Reworking a nanobody against Clostridium scindens YeaI

The target is the inner membrane protein YeaI from Clostridium scindens; the sequence used here may be one domain of it. The site poses a mixed chemical problem. Helices present greasy and aromatic side chains beside lysines and glutamates, so acids and bases sit close together and a charge that suits one neighbour can offend the next. Nearby strands and loops add small residues, including glycines, which offer little side chain to hold but leave backbone within reach. A binder has to fill the greasy parts, match the charges and find partners for the polar groups. The structures and the binding effects described here are all computed, not measured, and experiments might show something different.

Target sequence: MAYKDLLTGLSTRNELEDFMSSHLKNGYSGMLLEIDIHDFRGINLKYGYQMGDRLLKRVAQIAEKMAEGCGVAARIGLDIFAIFFTEEAKREQVYQDYNNKARN

Starting nanobody sequence: DVQLQESGGGLVQAGGSLRLSCAASGSISSMYSVGWWRQAPGKEREFVARINDAGRTRLADSVKGRFTISIDSAENTLALQMNRLKPEDTAVYYCFALPYVTYWGQGTQVTVSS

Predicted complex (target, then binder):
Amino acid sequence: MAYKDLLTGLSTRNELEDFMSSHLKNGYSGMLLEIDIHDFRGINLKYGYQMGDRLLKRVAQIAEKMAEGCGVAARIGLDIFAIFFTEEAKREQVYQDYNNKARN
Amino acid sequence: DVQLQESGGGLVQAGGSLRLSCAASGSISSMYSVGWWRQAPGKEREFVARINDAGRTRLADSVKGRFTISIDSAENTLALQMNRLKPEDTAVYYCFALPYVTYWGQGTQVTVSS
Repeated sequence: MAYKDLLTGLSTRNELEDFMSSHLKNGYSGMLLEIDIHDFRGINLKYGYQMGDRLLKRVAQIAEKMAEGCGVAARIGLDIFAIFFTEEAKREQVYQDYNNKARN
Repeated sequence: DVQLQESGGGLVQAGGSLRLSCAASGSISSMYSVGWWRQAPGKEREFVARINDAGRTRLADSVKGRFTISIDSAENTLALQMNRLKPEDTAVYYCFALPYVTYWGQGTQVTVSS
């Protein structure tokens, strides 16, 4: 069963780590982008938790859009998000196809 | 390895509808993401829509309100319902699946005439 972050709907840290482990174990590479919200605890203190939650949801929407079919977006901490891009794996597959054709 | 086969493409008049299907060799519902990209002549591929493993959908802004993406778990197929089609929707549509790396189908042609 896939467990998602209840507030944002993104993958959890564990799901992201499982995905990355499988991707790398199968010989593919990728790129990990971490996103931290500057002074998120200060935002909660000043504006309240409802505003903090809205900000988290907005960052999550941006992260999901960045991942669109080429990666996995996750919330891995209170104010920490990650996007793992598999685009390099796609580029390496193109590289392998080119090399095969070049040898033939 | 996941093999993907698209079907349902064709020629349709503007304003019409078309339903694409993608058959997969692996369980679609267990993949982190399954969806559609498209490529028009002379353009780079662009995202169309996807469903994640929690059943949440995301569609490109250009197709929101016109396209619907769905999974038939019993048939293990991914579908793209395309309504109110426009000439700019003309493209080769590719199914993709993301279990641990992205797998692509061979594509199906959709042509929307004026």

Residues are numbered sequentially along each chain, not by an antibody scheme. In the starting design, the first incumbent, CDR3 residues L98, Y100 and V101 cover target residues F19, S22, H23, N26, Y28 and G71. Y32 in CDR1 lies on F19 and V72, while CDR2 brings charged side chains to K4 and E64.

The first candidate carries the swap Y32H in CDR1. It is predicted to leave the stability of the complex about the same, and the incumbent stays. Y32 rests against the target's F19 and V72, and H32 rests against the same pair. Histidine is smaller but still aromatic, which probably lets it stand in for tyrosine here.

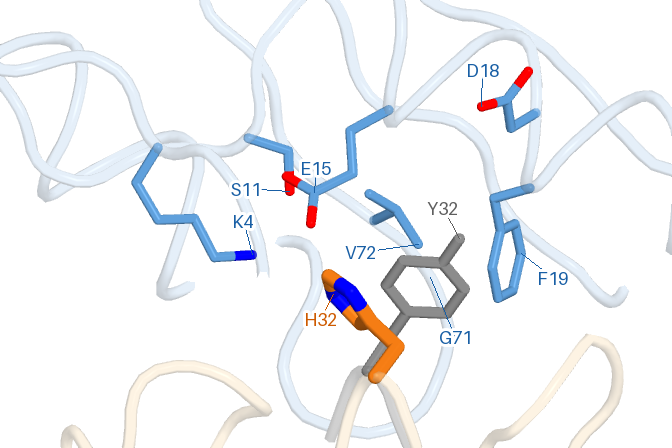
Close-up of Y32H near target residues F19 and V72, with the old side chain in gray, the new one in orange and the target's residues in blue. Dashes in these pictures mark polar contacts in a single prediction; the discussion ignores those that don't recur across predictions.

Next comes V101P, in CDR3. This swap is predicted to destabilize the complex strongly, so the incumbent is kept. V101 sits against the target's H23 and Y28; the model finds no settled placement for P101. Proline stiffens the backbone, and that may not suit this part of the loop.

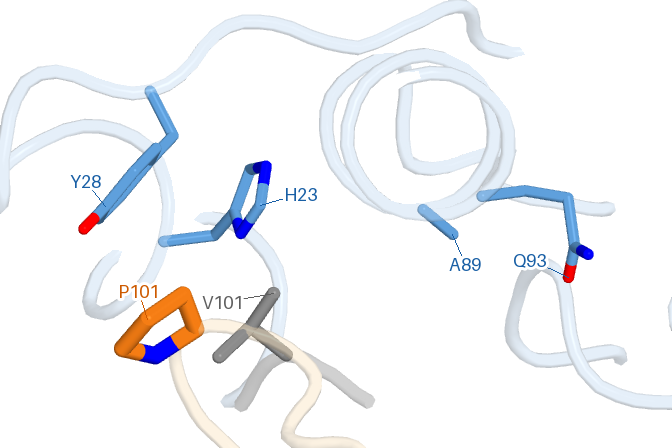
Close-up of V101P near target residues H23 and Y28.

In CDR2, the next candidate has R56Y. Its predicted effect on stability is close to nil, and the incumbent stands. R56 touches only G9 of the target, and Y56 does the same. Glycine has no side chain to reward either a charge or a ring, a likely reason that the swap matters so little.

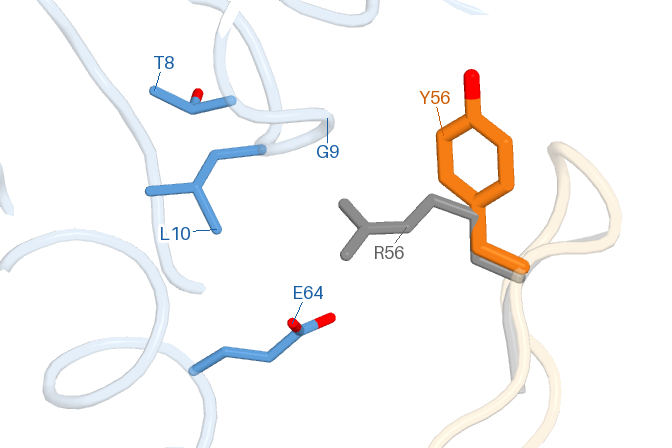
Close-up of R56Y near target residues G9 and E64.

The swap Y100R returns to CDR3. The complex is predicted to be strongly destabilized, and the candidate is dropped. Y100 is a central contact: it lies against the target's S22, N26 and Y28, and its backbone hydrogen-bonds to H23. R100 has no reliable placement in the model. A long, charged chain is probably a poor replacement for an aromatic ring in this spot.

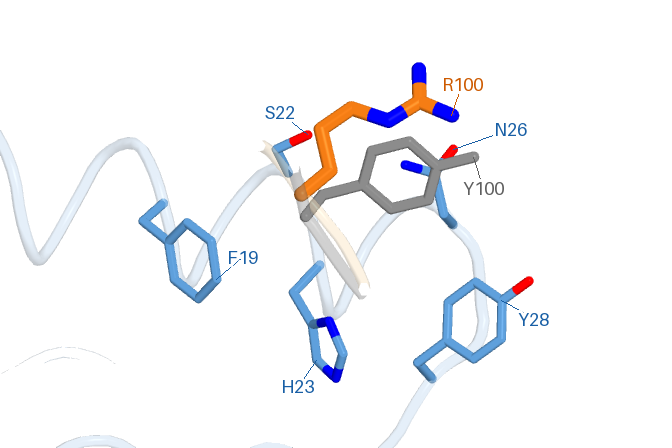
Close-up of Y100R near target residues S22, H23, N26 and Y28.

Y100N tests a small polar side chain at the same position. It too is predicted to destabilize the complex, clearly though less severely than Y100R, and the incumbent remains. Asparagine is uncharged but much smaller than tyrosine, so it likely cannot cover S22, N26 and Y28 as the ring does. Its own placement is uncertain.

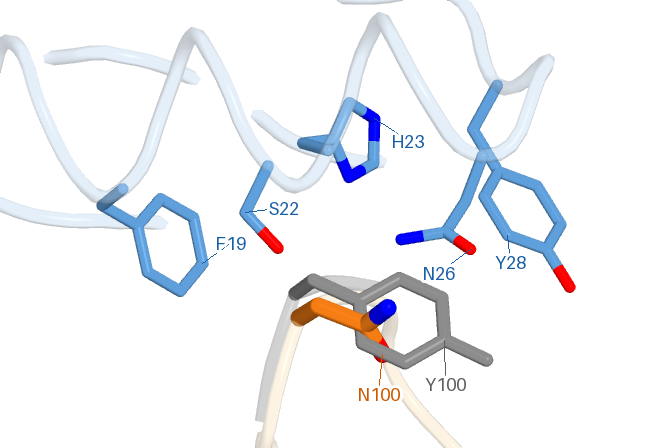
Close-up of Y100N near target residues S22, H23, N26 and Y28.

The next candidate makes the swap R58Y in CDR2. It is predicted to destabilize the complex clearly, and it is not carried forward. R58 lies along the target's E64, with E68 also close by. Tyrosine has bulk but no positive charge to set against these acids, which plausibly explains the loss; the model does not place Y58 with confidence.

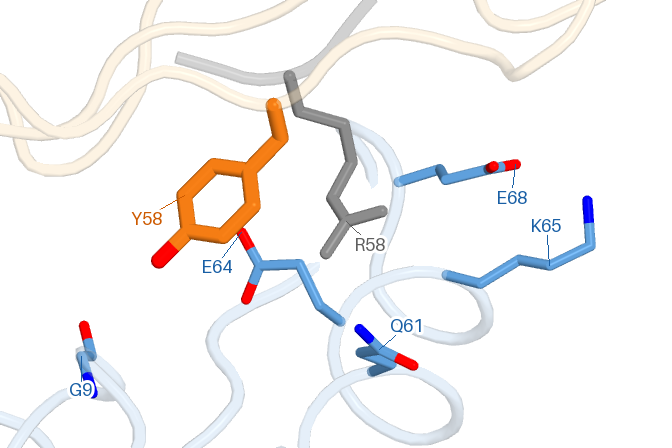
Close-up of R58Y near target residues E64 and E68.

D53N, also in CDR2, changes an acid to its neutral amide. This swap is predicted to stabilize the complex clearly, and the candidate becomes the new incumbent. D53 forms a salt bridge with the target's K4 but also sits near E15, a like charge. N53 hydrogen-bonds to both. Relief from the repulsion with E15 probably outweighs the lost salt bridge.

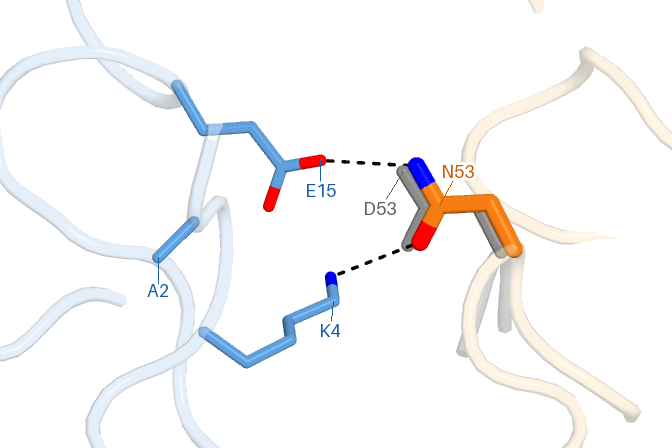
Close-up of D53N near target residues K4 and E15.

With N53 in place, the next swap is L98P in CDR3. It is predicted to destabilize the complex strongly, and the incumbent holds. L98 packs against the target's F19, a greasy side chain on an aromatic one. Proline is smaller and more rigid, so it may fail to fill the same space; no dependable pose for P98 emerges.

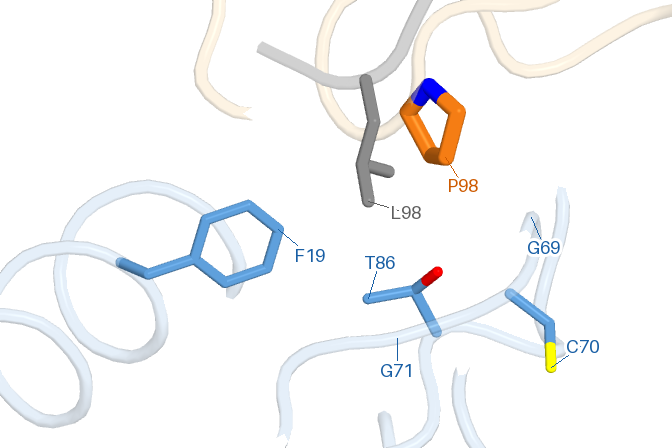
Close-up of L98P near target residues F19 and G71, with the variant laid onto the earlier design's pose.

Y103N follows, near the end of CDR3. A strongly destabilized complex is predicted, and the incumbent is retained. The contacts do not explain the size of this effect, because Y103 makes only slight contact with the target's Y28. N103 is not confidently placed either, so the cause stays open.

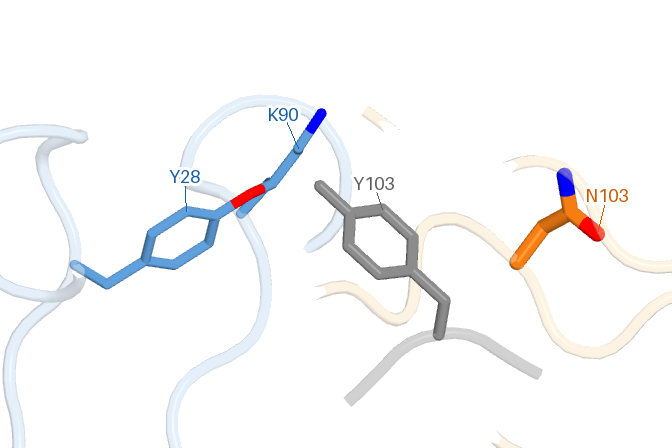
Close-up of Y103N near target residue Y28, with the variant laid onto the earlier design's pose.

Another candidate revisits position 100 with Y100T. The swap is predicted to destabilize the complex strongly, and it goes no further. In this incumbent Y100 lies against S22, H23, N26 and Y28 of the target and keeps its backbone hydrogen bond to H23. Threonine is small and has no ring, so it probably leaves much of that surface uncovered. The model gives no trustworthy position for T100.

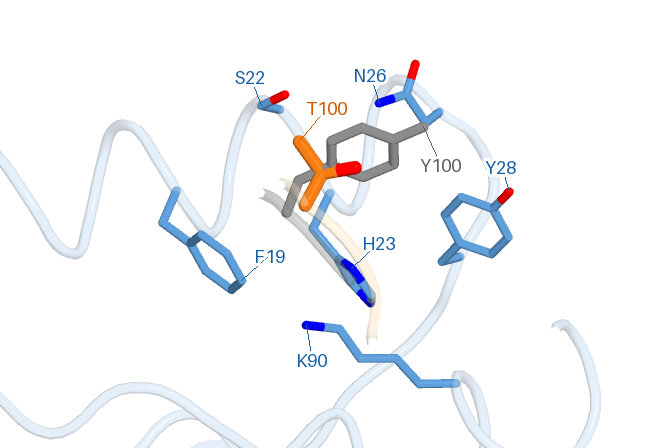
Close-up of Y100T near target residues S22, H23, N26 and Y28.

V101T then trades one small branched side chain for another of similar size. It is predicted to stabilize the complex clearly, and it is carried forward alongside N53. V101 only packs against the target's H23 and Y28, whereas T101 keeps Y28 and hydrogen-bonds to H23. That added polar partner is a likely source of the gain, although neighbouring T102 also shifts its hydrogen bond from the backbone of G69 to T86.

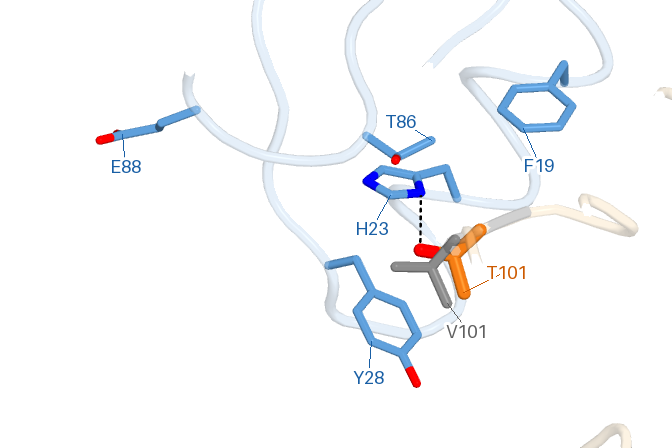
Close-up of V101T near target residues H23, Y28 and T86.

The next swap, T102Y, is one residue along. The complex is again predicted to be clearly stabilized, and this candidate becomes the incumbent. T102 hydrogen-bonds to the target's T86. The side chain of Y102 instead hydrogen-bonds to the backbone of G69 and C70 and packs against both. Tyrosine's larger surface, with a polar end, probably suits this stretch, even though the binder's F96 gives up its contact with G69.

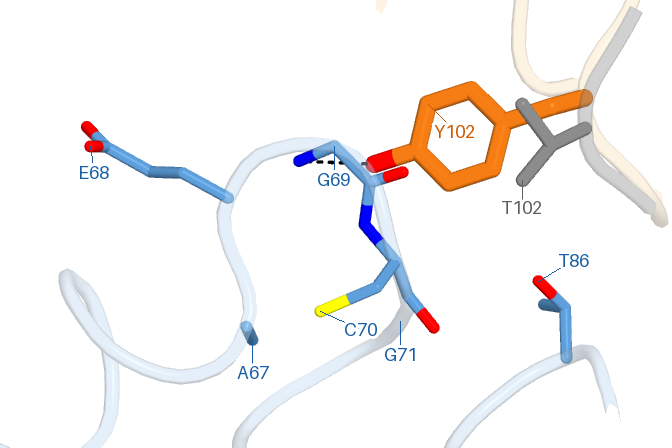
Close-up of T102Y near target residues G69, C70 and T86.

L98Q puts a polar side chain where leucine meets the target's F19. It is predicted to destabilize the complex strongly, so the incumbent is unchanged. Glutamine is of similar length but carries a polar amide, which probably pays a price against an aromatic neighbour. Q98 has no confident placement.

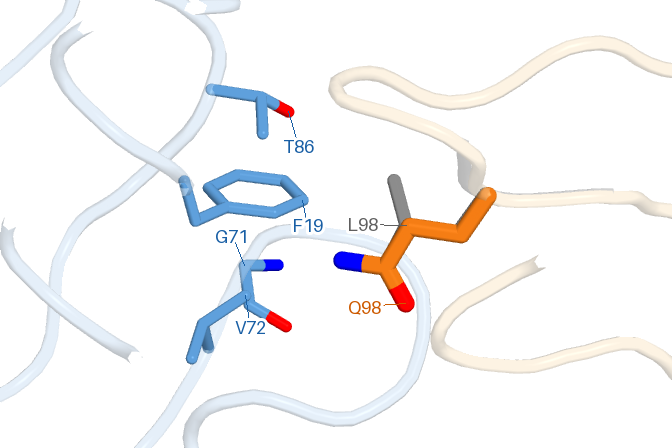
Close-up of L98Q near target residues F19 and G71, with the variant laid onto the earlier design's pose.

The swap Y32S goes back to CDR1. The prediction is a strongly destabilized complex, and the incumbent stays. Here Y32 hydrogen-bonds to the target's S11 and packs against E15, F19 and V72. Serine keeps a hydroxyl but loses the ring, so the missing aromatic surface is the likely cost. The model leaves S32 without a clear position.

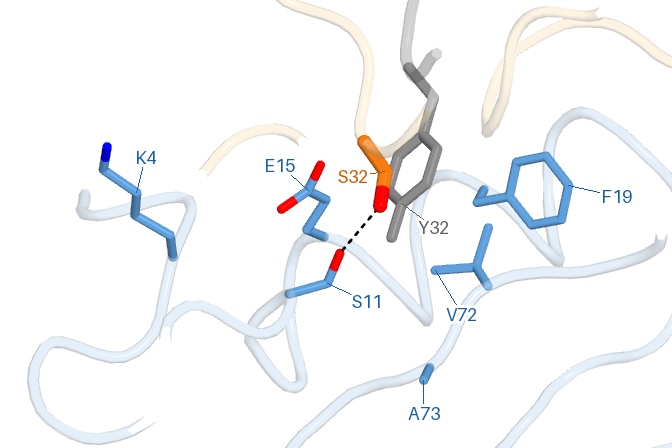
Close-up of Y32S near target residues S11, E15, F19 and V72.

Y100V offers a greasy side chain at position 100. It is predicted to destabilize the complex strongly, and the incumbent is kept. Valine is hydrophobic but far smaller than tyrosine, and it has no hydroxyl. Greasiness alone is apparently not enough to replace the ring over S22, N26 and Y28, though V100 itself is not reliably placed.

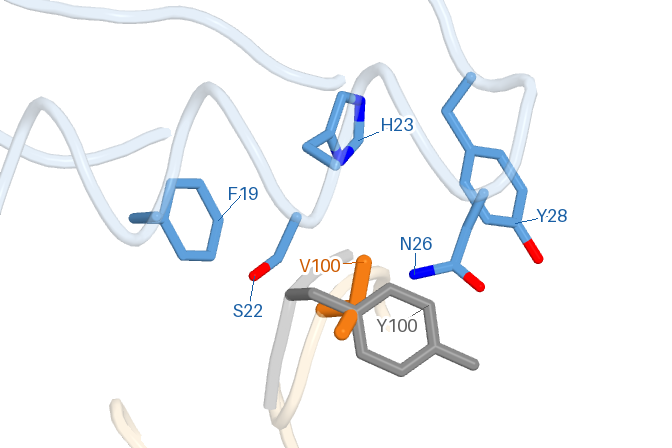
Close-up of Y100V near target residues S22, H23, N26 and Y28.

Y103R places a long, positive side chain at position 103. This swap is predicted to destabilize the complex strongly, and it is not adopted. As with Y103N, the slight contact between Y103 and the target's Y28 does not account for so large an effect, and R103 has no confident pose to examine.

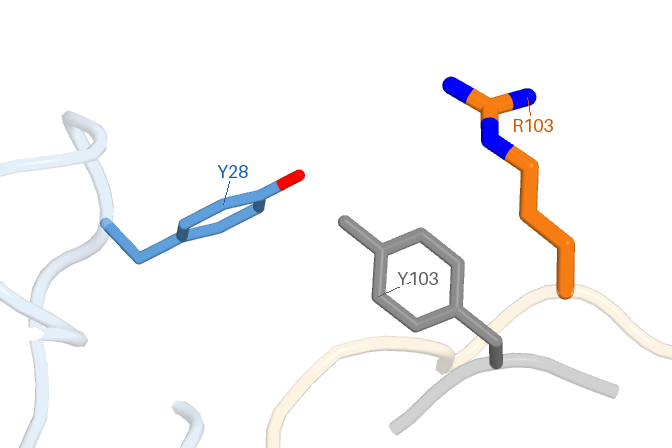
Close-up of Y103R near target residue Y28, with the variant laid onto the earlier design's pose.

The best design overall therefore combines D53N, V101T and T102Y, and it is predicted to be far more stable in complex than the starting nanobody.

Final nanobody sequence: DVQLQESGGGLVQAGGSLRLSCAASGSISSMYSVGWWRQAPGKEREFVARINNAGRTRLADSVKGRFTISIDSAENTLALQMNRLKPEDTAVYYCFALPYTYYWGQGTQVTVSS

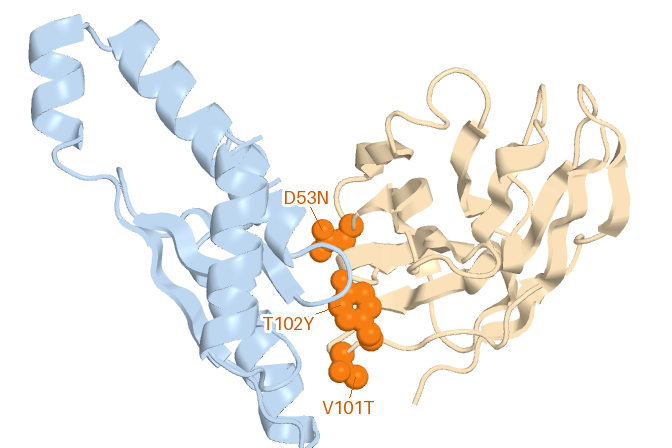
The whole final complex, with the target in pale blue, the binder in pale orange and the side chains that differ from the start as orange spheres.

What this target wants, as far as the predictions go, is a CDR3 that covers the helix and neighbouring loops closely. They favor tyrosine at position 100 over S22, N26 and Y28: charged, small polar and small greasy replacements all lose. Position 98 favors leucine against F19, with proline and glutamine both poor. Position 32 favors an aromatic ring near F19 and V72, where histidine does about as well as tyrosine but serine does not.

Charge needs matching residue by residue. An arginine at position 58 suits the acidic E64 and E68, and tyrosine is a poor substitute. At position 53, between K4 and E15, neutral asparagine is preferred to aspartate. Position 56, over G9, is tolerant of the one change tried.

At position 101 the predictions favor threonine over valine, and proline is best avoided. The hydrogen bond from T101 to H23 is not among the final design's contacts, so its share in the gain is uncertain. At position 102 a tyrosine that reaches the backbone of G69 and C70 is preferred to threonine. Y103 is best left alone, since both replacements fare badly for reasons the contacts do not show.